Mutating a nanobody against Axin interactor, dorsalization-associated protein

The target was Axin interactor, dorsalization-associated protein.

Target sequence: MTLLTIRIEKIGLKDAGQCIDPYITVSVKDLNGIDLTPVQDTPVASRKEDTYVHFNVDIEIQKHVEKLTKGAAIFFEFKHYKPKKRFTSTKWFAFMEMDEIKPGANCNRTVQETH

Starting nanobody: QVQLVESGGGLVQAGGSLRLSCAVSGRTFSVRVVGWFRQAPGKEREFVATIGWGIYYPLYADSVKGRFTISRDTAKNMVFLQMNSLKIEDTALYYCAVTLDSGFFNPEDEEFYDYWGQGTQVTVSS

The predicted pose of the binder on its target:
């Protein structure tokens, strides 16, 4: 039985230093977008640069990979506070389909730079 | 490898509705995300909506949220954009686009989309 741990080091994006209270929501969803595991938020990032937000956190998926339904995927949503709208909104996302992950492998993902 | 053809554009009065379609052909099993973009005359192309191909996960631009609905039918290799409560500022050439890559990307950034359709014109009159 395999538990997947994902390391989120940093996210590169244009105007990263302007993001307010940035964090990442990690979820595992089935084909209908229904959560298969508890949704997990990173802490608000403590370090920002002009083009990077640094997280340096590990997220352990709360279900064995072998028990996920067919077609499940891991979603990553970069969120930040929009003061004029007074709510938190998604700026970026990614997903990774579970059938792309080799059994028994540790999976580490570095977030790609933006422009 | 993947071809996209939009249809369903036309002239519609403000407050009206229109449904756009995008036919996806070729190596469709490789498609990860489908999005809609639009470009008004003299403006840069802008993000409208995106949805996961295999997973129902829609995202919308703030300007269309609540008025537009993206959907797809993977059995028919079709993507749809239902546009309600249309405004004059929705006038644009509408493109569908796909990405084959499931890595991190900004859904609002057209650079992350690999294949594009030719566009279909939507004109909203007062």
């Amino acid at each position: 039985m395999t538990l997947l741990t994902i390391r989120i080091e940093k996210i590169g994006l244009k105007d990263a230093g302007q993001c307010i209270d940035p964090y990442i929501t990690v979820s595992v969803k089935d084909l209908n977008g229904i959560d298969l595991t508890p949704v997990q938020d990173t802490p608000v990032a403590s370090r920002k640069e002009d083009t990077y937000v640094h997280f340096n956190v590990d997220i352990e998926i709360q279900k064995h990979v072998e028990k996920l339904t067919k077609g499940a995927a891991i979603f990553f949503e970069f969120k930040h506070y929009k003061p004029k709208k007074r709510f938190t909104s998604t700026k970026w996302f990614a997903f990774m389909e579970m059938d792309e992950i080799k059994p028994g492998a540790n999976c580490n993902r570095t977030v790609q730079e933006t422009h | 490898q993947v071809q996209l053809v939009e249809s369903g554009g036309g002239l519609v009065q403000a407050g009206g509705s229109l449904r756009l379609s995008c036919a996806v052909s070729g190596r469709t099993f490789s498609v990860r995300v489908v999005g809609w973009f639009r470009q008004a005359p003299g403006k840069e192309r802008e993000f409208v909506a995106t949805i996961g191909w295999g997973i129902y996960y829609p995202l919308y631009a703030d300007s269309v949220k609540g008025r537009f609905t993206i959907s797809r039918d993977t059995a028919k290799n079709m993507v749809f954009l239902q546009m309600n409560s249309l405004k004059i500022e929705d006038t644009a050439l509408y493109y569908c686009a796909v990405t084959l890559d499931s890595g991190f990307f900004n859904p609002e950034d057209e650079e992350f989309y690999d294949y594009w359709g030719q566009g279909t014109q939507v004109t909203v009159s007062s």

All structures and effects on binding described here were computed, and none was measured in a laboratory.

The first variant combined G52P in the nanobody's CDR2 with F105L in CDR3 (numbering is sequential along each chain). Neither old residue had contacts to speak of, since the starting design could not be placed reliably on the target. The variant was predicted to bind far better. Pro52 now lay against target Phe75 and Phe95, while Leu105 leaned on target Phe93 and hydrogen-bonded to it, backbone to backbone. Proline may have stiffened the loop while offering a nonpolar ring to these aromatics, though either mutation could have supplied the gain. Both were carried forward in the running best.

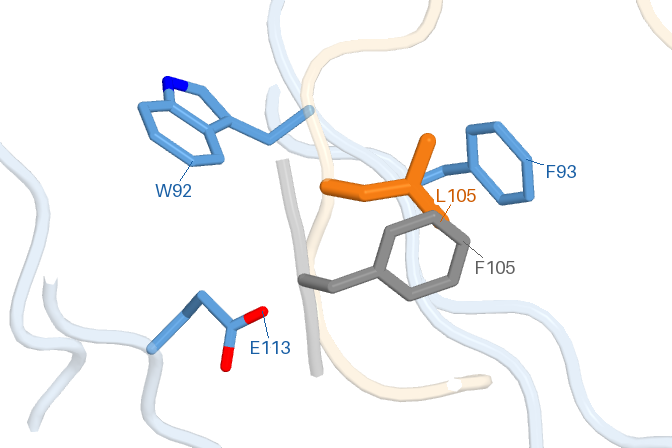
F105L beside target Trp92, Phe93 and Glu113, with the old side chain in gray, the new one in orange and target residues in blue. Throughout, dashed lines are the polar contacts of just the one model drawn; only those that persist from model to model count as bonds in the text.

L105K/P107E put charges on two CDR3 residues that both rested on target Phe93. It ranked about the same, and the running best stood. Lys105 gave up the backbone hydrogen bond and met target Gln112, while Glu107 stayed on Phe93. Binder Phe104 lost target Trp92 and Phe93, but binder Thr50 gained Phe93, so the contacts seemed able to rearrange at little cost.

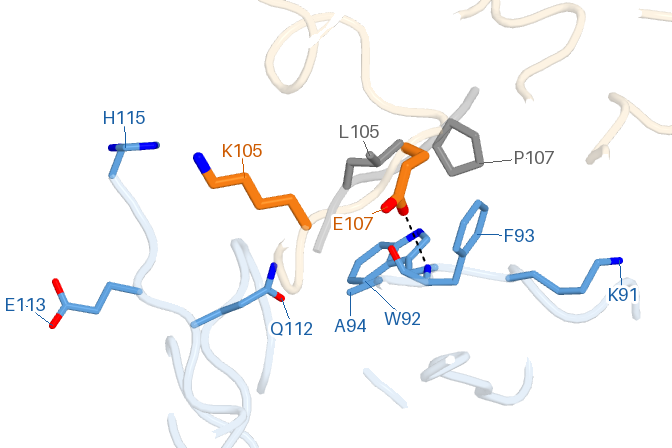
L105K/P107E near target Trp92, Phe93 and Gln112.

Next came Y57P/F112Y. Tyr57 in CDR2 had lain across target Lys29, Phe75 and Glu77, hydrogen-bonding to the glutamate, and Phe112 in CDR3 had touched target Trp92 and His115. The pair ranked far worse and was dropped. No reliable complex emerged. Removing the tyrosine ring and constraining the backbone looked more damaging than adding a hydroxyl at 112, but the effects were not separated.

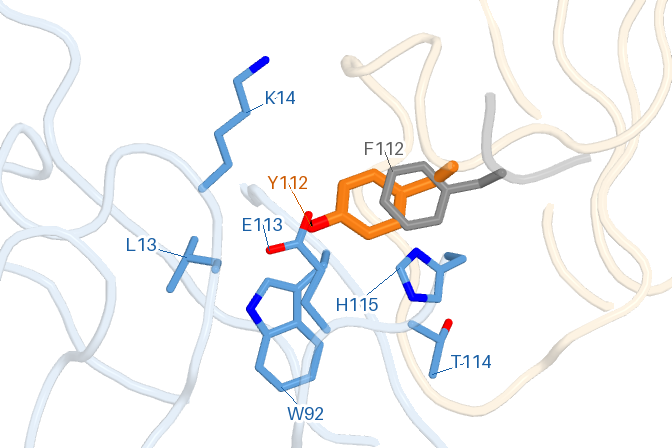
F112Y with target Trp92, His115 and their neighbours.

R32G/L105M removed the CDR1 arginine that formed salt bridges with target Glu97 and Glu100, and replaced the leucine on target Phe93. This variant was predicted to bind more weakly than the running best. The nanobody shifted, leaving Gly32 and Met105 only grazing the target, and binder Ser102 lost its backbone hydrogen bond to target Phe95. Losing a positive charge beside the glutamates was a plausible cause, though the methionine may have contributed.

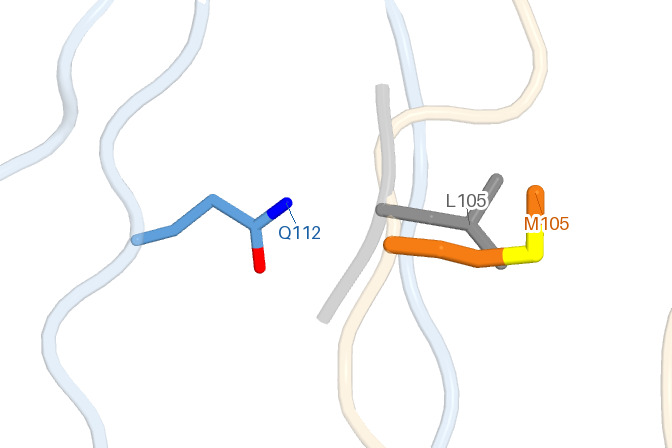
L105M near target Gln112, with the old binder laid onto the new pose.

I55R/Y57K changed Ile55, which sat against target Leu31, Ala73 and Phe75, along with the tyrosine bonded to target Glu77. It was expected to hurt badly and was not kept. The nanobody no longer had a well-defined placement. Long, charged side chains probably suited this largely nonpolar patch poorly, especially with target Lys29 nearby.

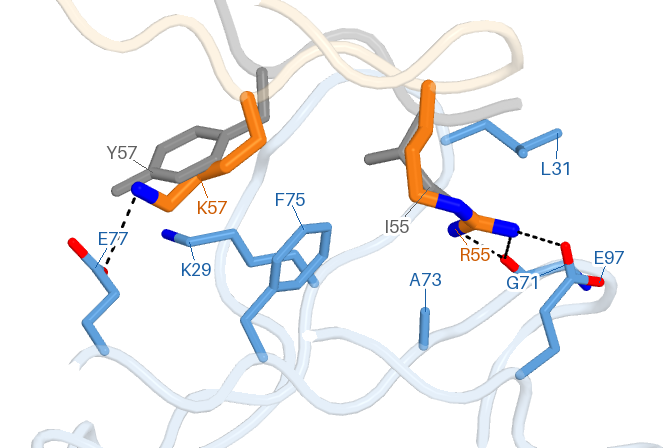
I55R/Y57K among target Lys29, Leu31, Ala73, Phe75 and Glu77.

In P52D/Y56F, the proline on target Phe75 and Phe95 was replaced together with Tyr56, which touched target Asn32 and shared a backbone hydrogen bond with target Leu31. The result ranked far worse than the running best, with no dependable structure to inspect. Phenylalanine can make the same backbone bond, so a carboxylate pressed against the aromatic rings was the likelier culprit.

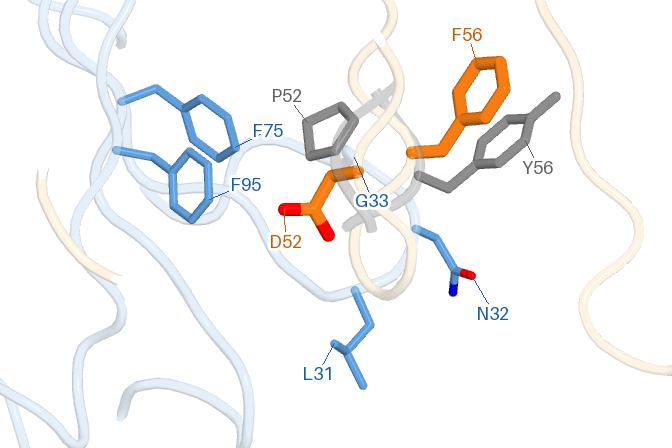
P52D/Y56F with target Leu31, Asn32, Phe75 and Phe95.

F104K/L105K placed adjacent lysines in CDR3. Phe104 had nestled among target Ile11, Phe76, Trp92, Phe93, Ala94, Val111 and Glu113, with Leu105 alongside on Phe93. Predicted binding was essentially unchanged, and the running best stayed. In a shifted pose, Lys104 had no lasting contact and Lys105 only brushed the surface. Binder Thr50 reached target Phe93 and binder Asp62 hydrogen-bonded to target Ser89, which may have compensated, but the contacts did not really explain why losing the phenylalanine cost so little.

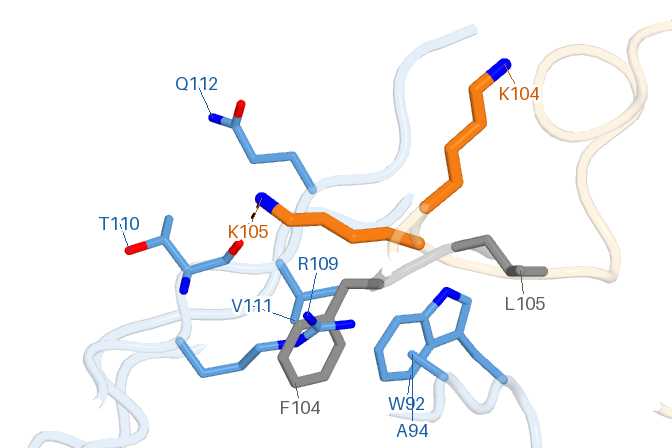
F104K/L105K near target Trp92, Ala94, Val111 and Gln112, with the old binder laid onto the new pose.

R32Y/L105F exchanged the arginine paired with target Glu97 and Glu100 for tyrosine, and returned the leucine on target Phe93 to the starting phenylalanine. It was predicted to bind far worse and was discarded. Like the starting design, it could not be placed with confidence. That hinted that phenylalanine fitted poorly at 105, although losing the arginine's charge could also have been responsible.

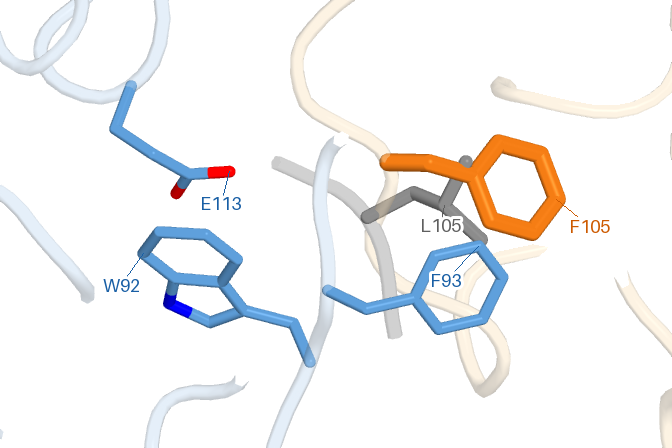
L105F beside target Trp92, Phe93 and Glu113.

D101I/F104W altered CDR3 at Asp101, which had no persistent target contact, and at Phe104, in the hydrophobic site around target Ile11, Phe76 and Trp92. This variant ranked better and became the running best. Trp104 kept those neighbours and also reached target Leu13 and Phe78, while Ile101 stayed clear of the interface. Binder Arg32 gained a hydrogen bond to the backbone of target Phe95 as binder Ser102 lost its own. The larger indole probably filled the site more fully, though an indirect effect of Ile101 remained possible.

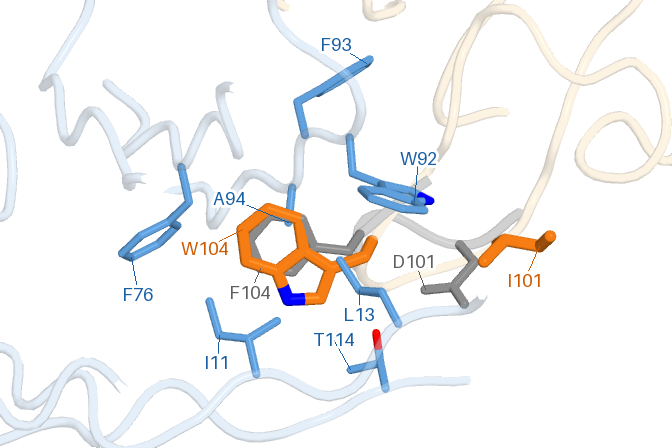
D101I/F104W with target Ile11, Leu13, Phe76, Trp92 and Phe93.

Y57D/E108D replaced the tyrosine on target Lys29, Phe75 and Glu77, and shortened a CDR3 glutamate that only skimmed target Lys82. Binding was predicted to be much weaker, so neither mutation was retained. No trustworthy pose was found. Aspartate at 57 would have lost the ring's packing and put a negative charge near target Glu77, which seemed more serious than the peripheral change at 108.

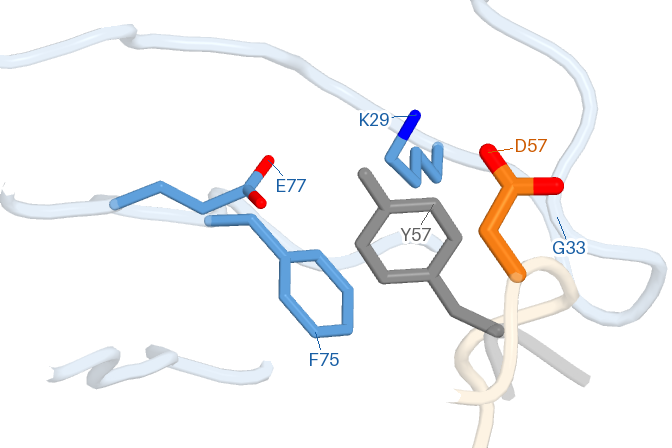
Y57D near target Lys29, Phe75 and Glu77, with the variant laid onto the earlier design's pose.

L59E/W104T changed Leu59, a CDR2 contact of target Phe93, and the tryptophan in the hydrophobic site. It ranked far worse than the running best. The nanobody moved, Glu59 met target Trp92, and Thr104 made only glancing contact with target Phe93 and Ala94. Binder Arg32 and Val33 lost target Phe95 and Phe93, respectively. Reduced nonpolar packing was the likely reason, but because lysine had been tolerated at 104, the charge at 59 may have mattered considerably.

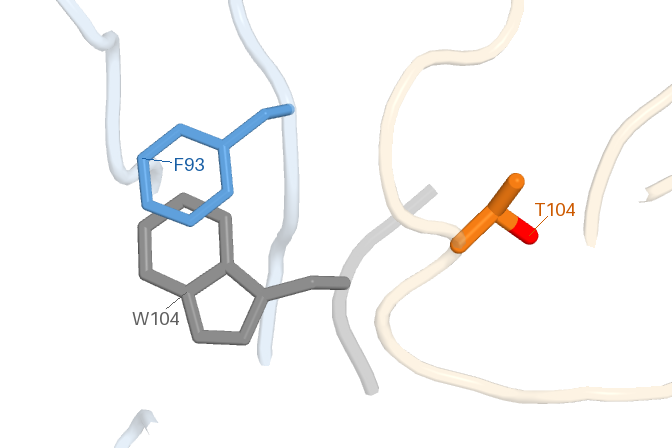
W104T beside target Phe93, with the old binder laid onto the new pose.

I55P/Y57P substituted prolines for the CDR2 residues that together covered target Lys29, Leu31, Ala73, Phe75 and Glu77. The combination was expected to hurt severely and was set aside. Pro55 retained only Leu31 and Pro57 only Lys29, and binder Pro52 also came away from Phe75. Uncovering that ring and losing the hydrogen bond to Glu77 probably accounted for the drop, perhaps with some distortion of the loop.

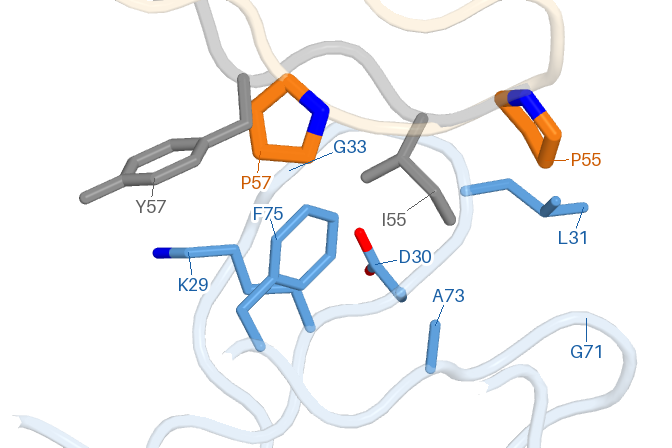
I55P/Y57P among target Lys29, Leu31, Ala73 and Phe75.

G54R/Y56S involved Gly54, which scarcely reached target Leu31, and Tyr56, which touched target Asn32 and made backbone hydrogen bonds with target Leu31 and Gly33. The variant was predicted to bind more tightly and became the running best. Arg54 formed a salt bridge with target Glu97, while Ser56 kept the Leu31 bond and the Asn32 contact. The added charge pair was the most likely source of the gain.

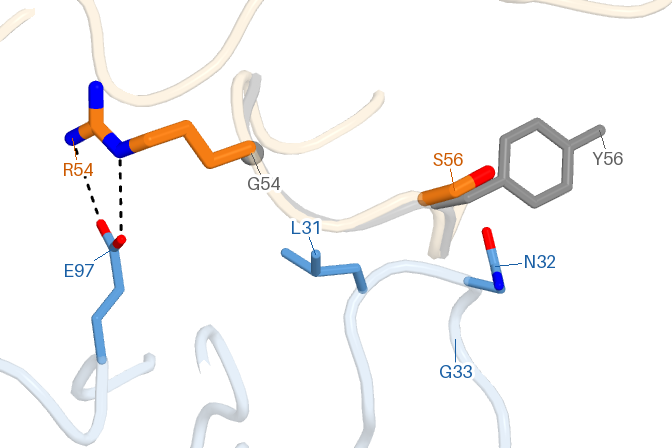
G54R/Y56S with target Leu31, Asn32, Gly33 and Glu97.

S56V/N106S changed that serine, next to target Leu31 and Asn32, and the CDR3 asparagine resting on target Trp92. It ranked worse and was not carried forward. Val56 preserved the serine's contacts, and Ser106 kept Trp92 while adding a hydrogen bond to the backbone of target Lys91. The contacts offered no explanation for the loss.

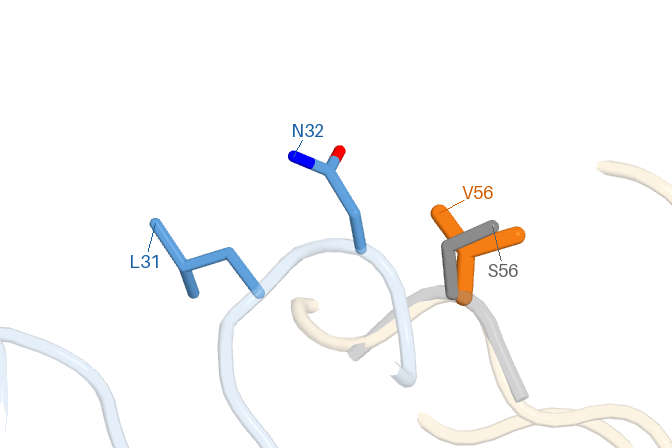
S56V beside target Leu31 and Asn32.

S56Y/T99S restored tyrosine in place of the serine by target Leu31 and Asn32, and trimmed Thr99, a CDR3 residue with no stable target contact. The ranking hardly moved, so the running best was unchanged. Tyr56 made the same contacts as serine, Ser99 stayed off the target, and binder Arg32 regained a salt bridge with target Glu97. The apparent equivalence of tyrosine and serine at 56 supported Arg54 as the cause of the earlier gain.

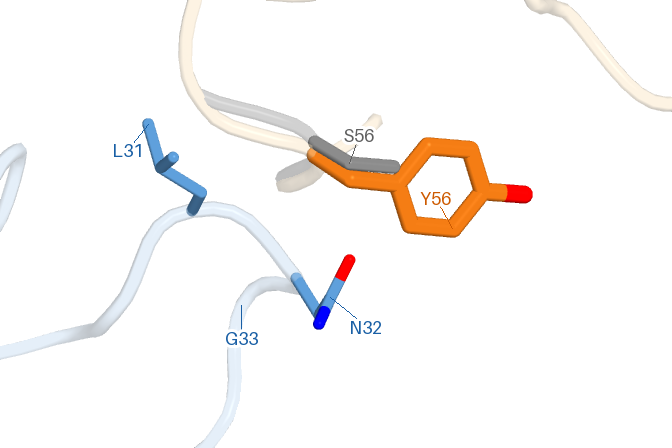
S56Y beside target Leu31, Asn32 and Gly33.

The best design overall carried G52P/G54R/Y56S/D101I/F104W/F105L and was predicted to bind far better than the starting nanobody.

Final sequence: QVQLVESGGGLVQAGGSLRLSCAVSGRTFSVRVVGWFRQAPGKEREFVATIPWRISYPLYADSVKGRFTISRDTAKNMVFLQMNSLKIEDTALYYCAVTLISGWLNPEDEEFYDYWGQGTQVTVSS

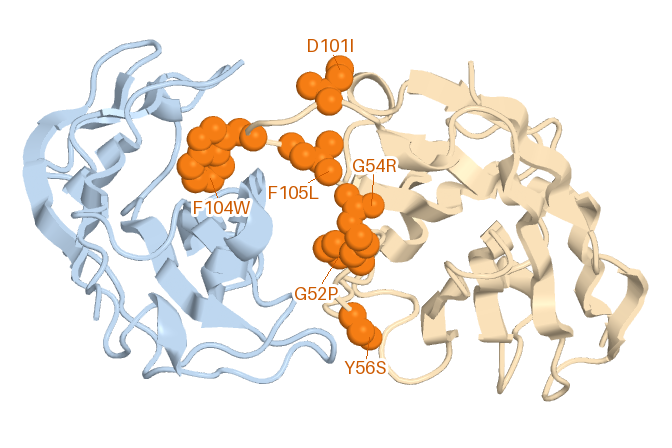
The whole final complex, with the target in pale blue, the binder in pale orange and side chains that differ from the start as orange spheres.

The predictions favored a binder that covered the target's aromatic surface, especially Phe75, Trp92, Phe93 and Phe95, with largely nonpolar side chains. CDR2 did this with a compact proline at 52, aliphatic residues at 55 and 59, and a tyrosine at 57 that also hydrogen-bonded to target Glu77. In CDR3, the favored combination had tryptophan at 104, reaching toward target Leu13 and Phe78, and leucine at 105 on target Phe93, although this loop also tolerated lysines. Arginines at binder positions 32 and 54 complemented target Glu100 and Glu97, while binder position 56 hydrogen-bonded through its backbone and accepted serine or tyrosine.

The predictions argued against replacing binder Tyr57 or Arg32, introducing charge at 52, 55 or 59, or using proline at 55, threonine at 104 or phenylalanine at 105. Valine at 56 combined with serine at 106 was also disfavored. Each of these cautions rested on paired mutations, and the best supported concerned Tyr57, since every variant that lost it ranked far worse.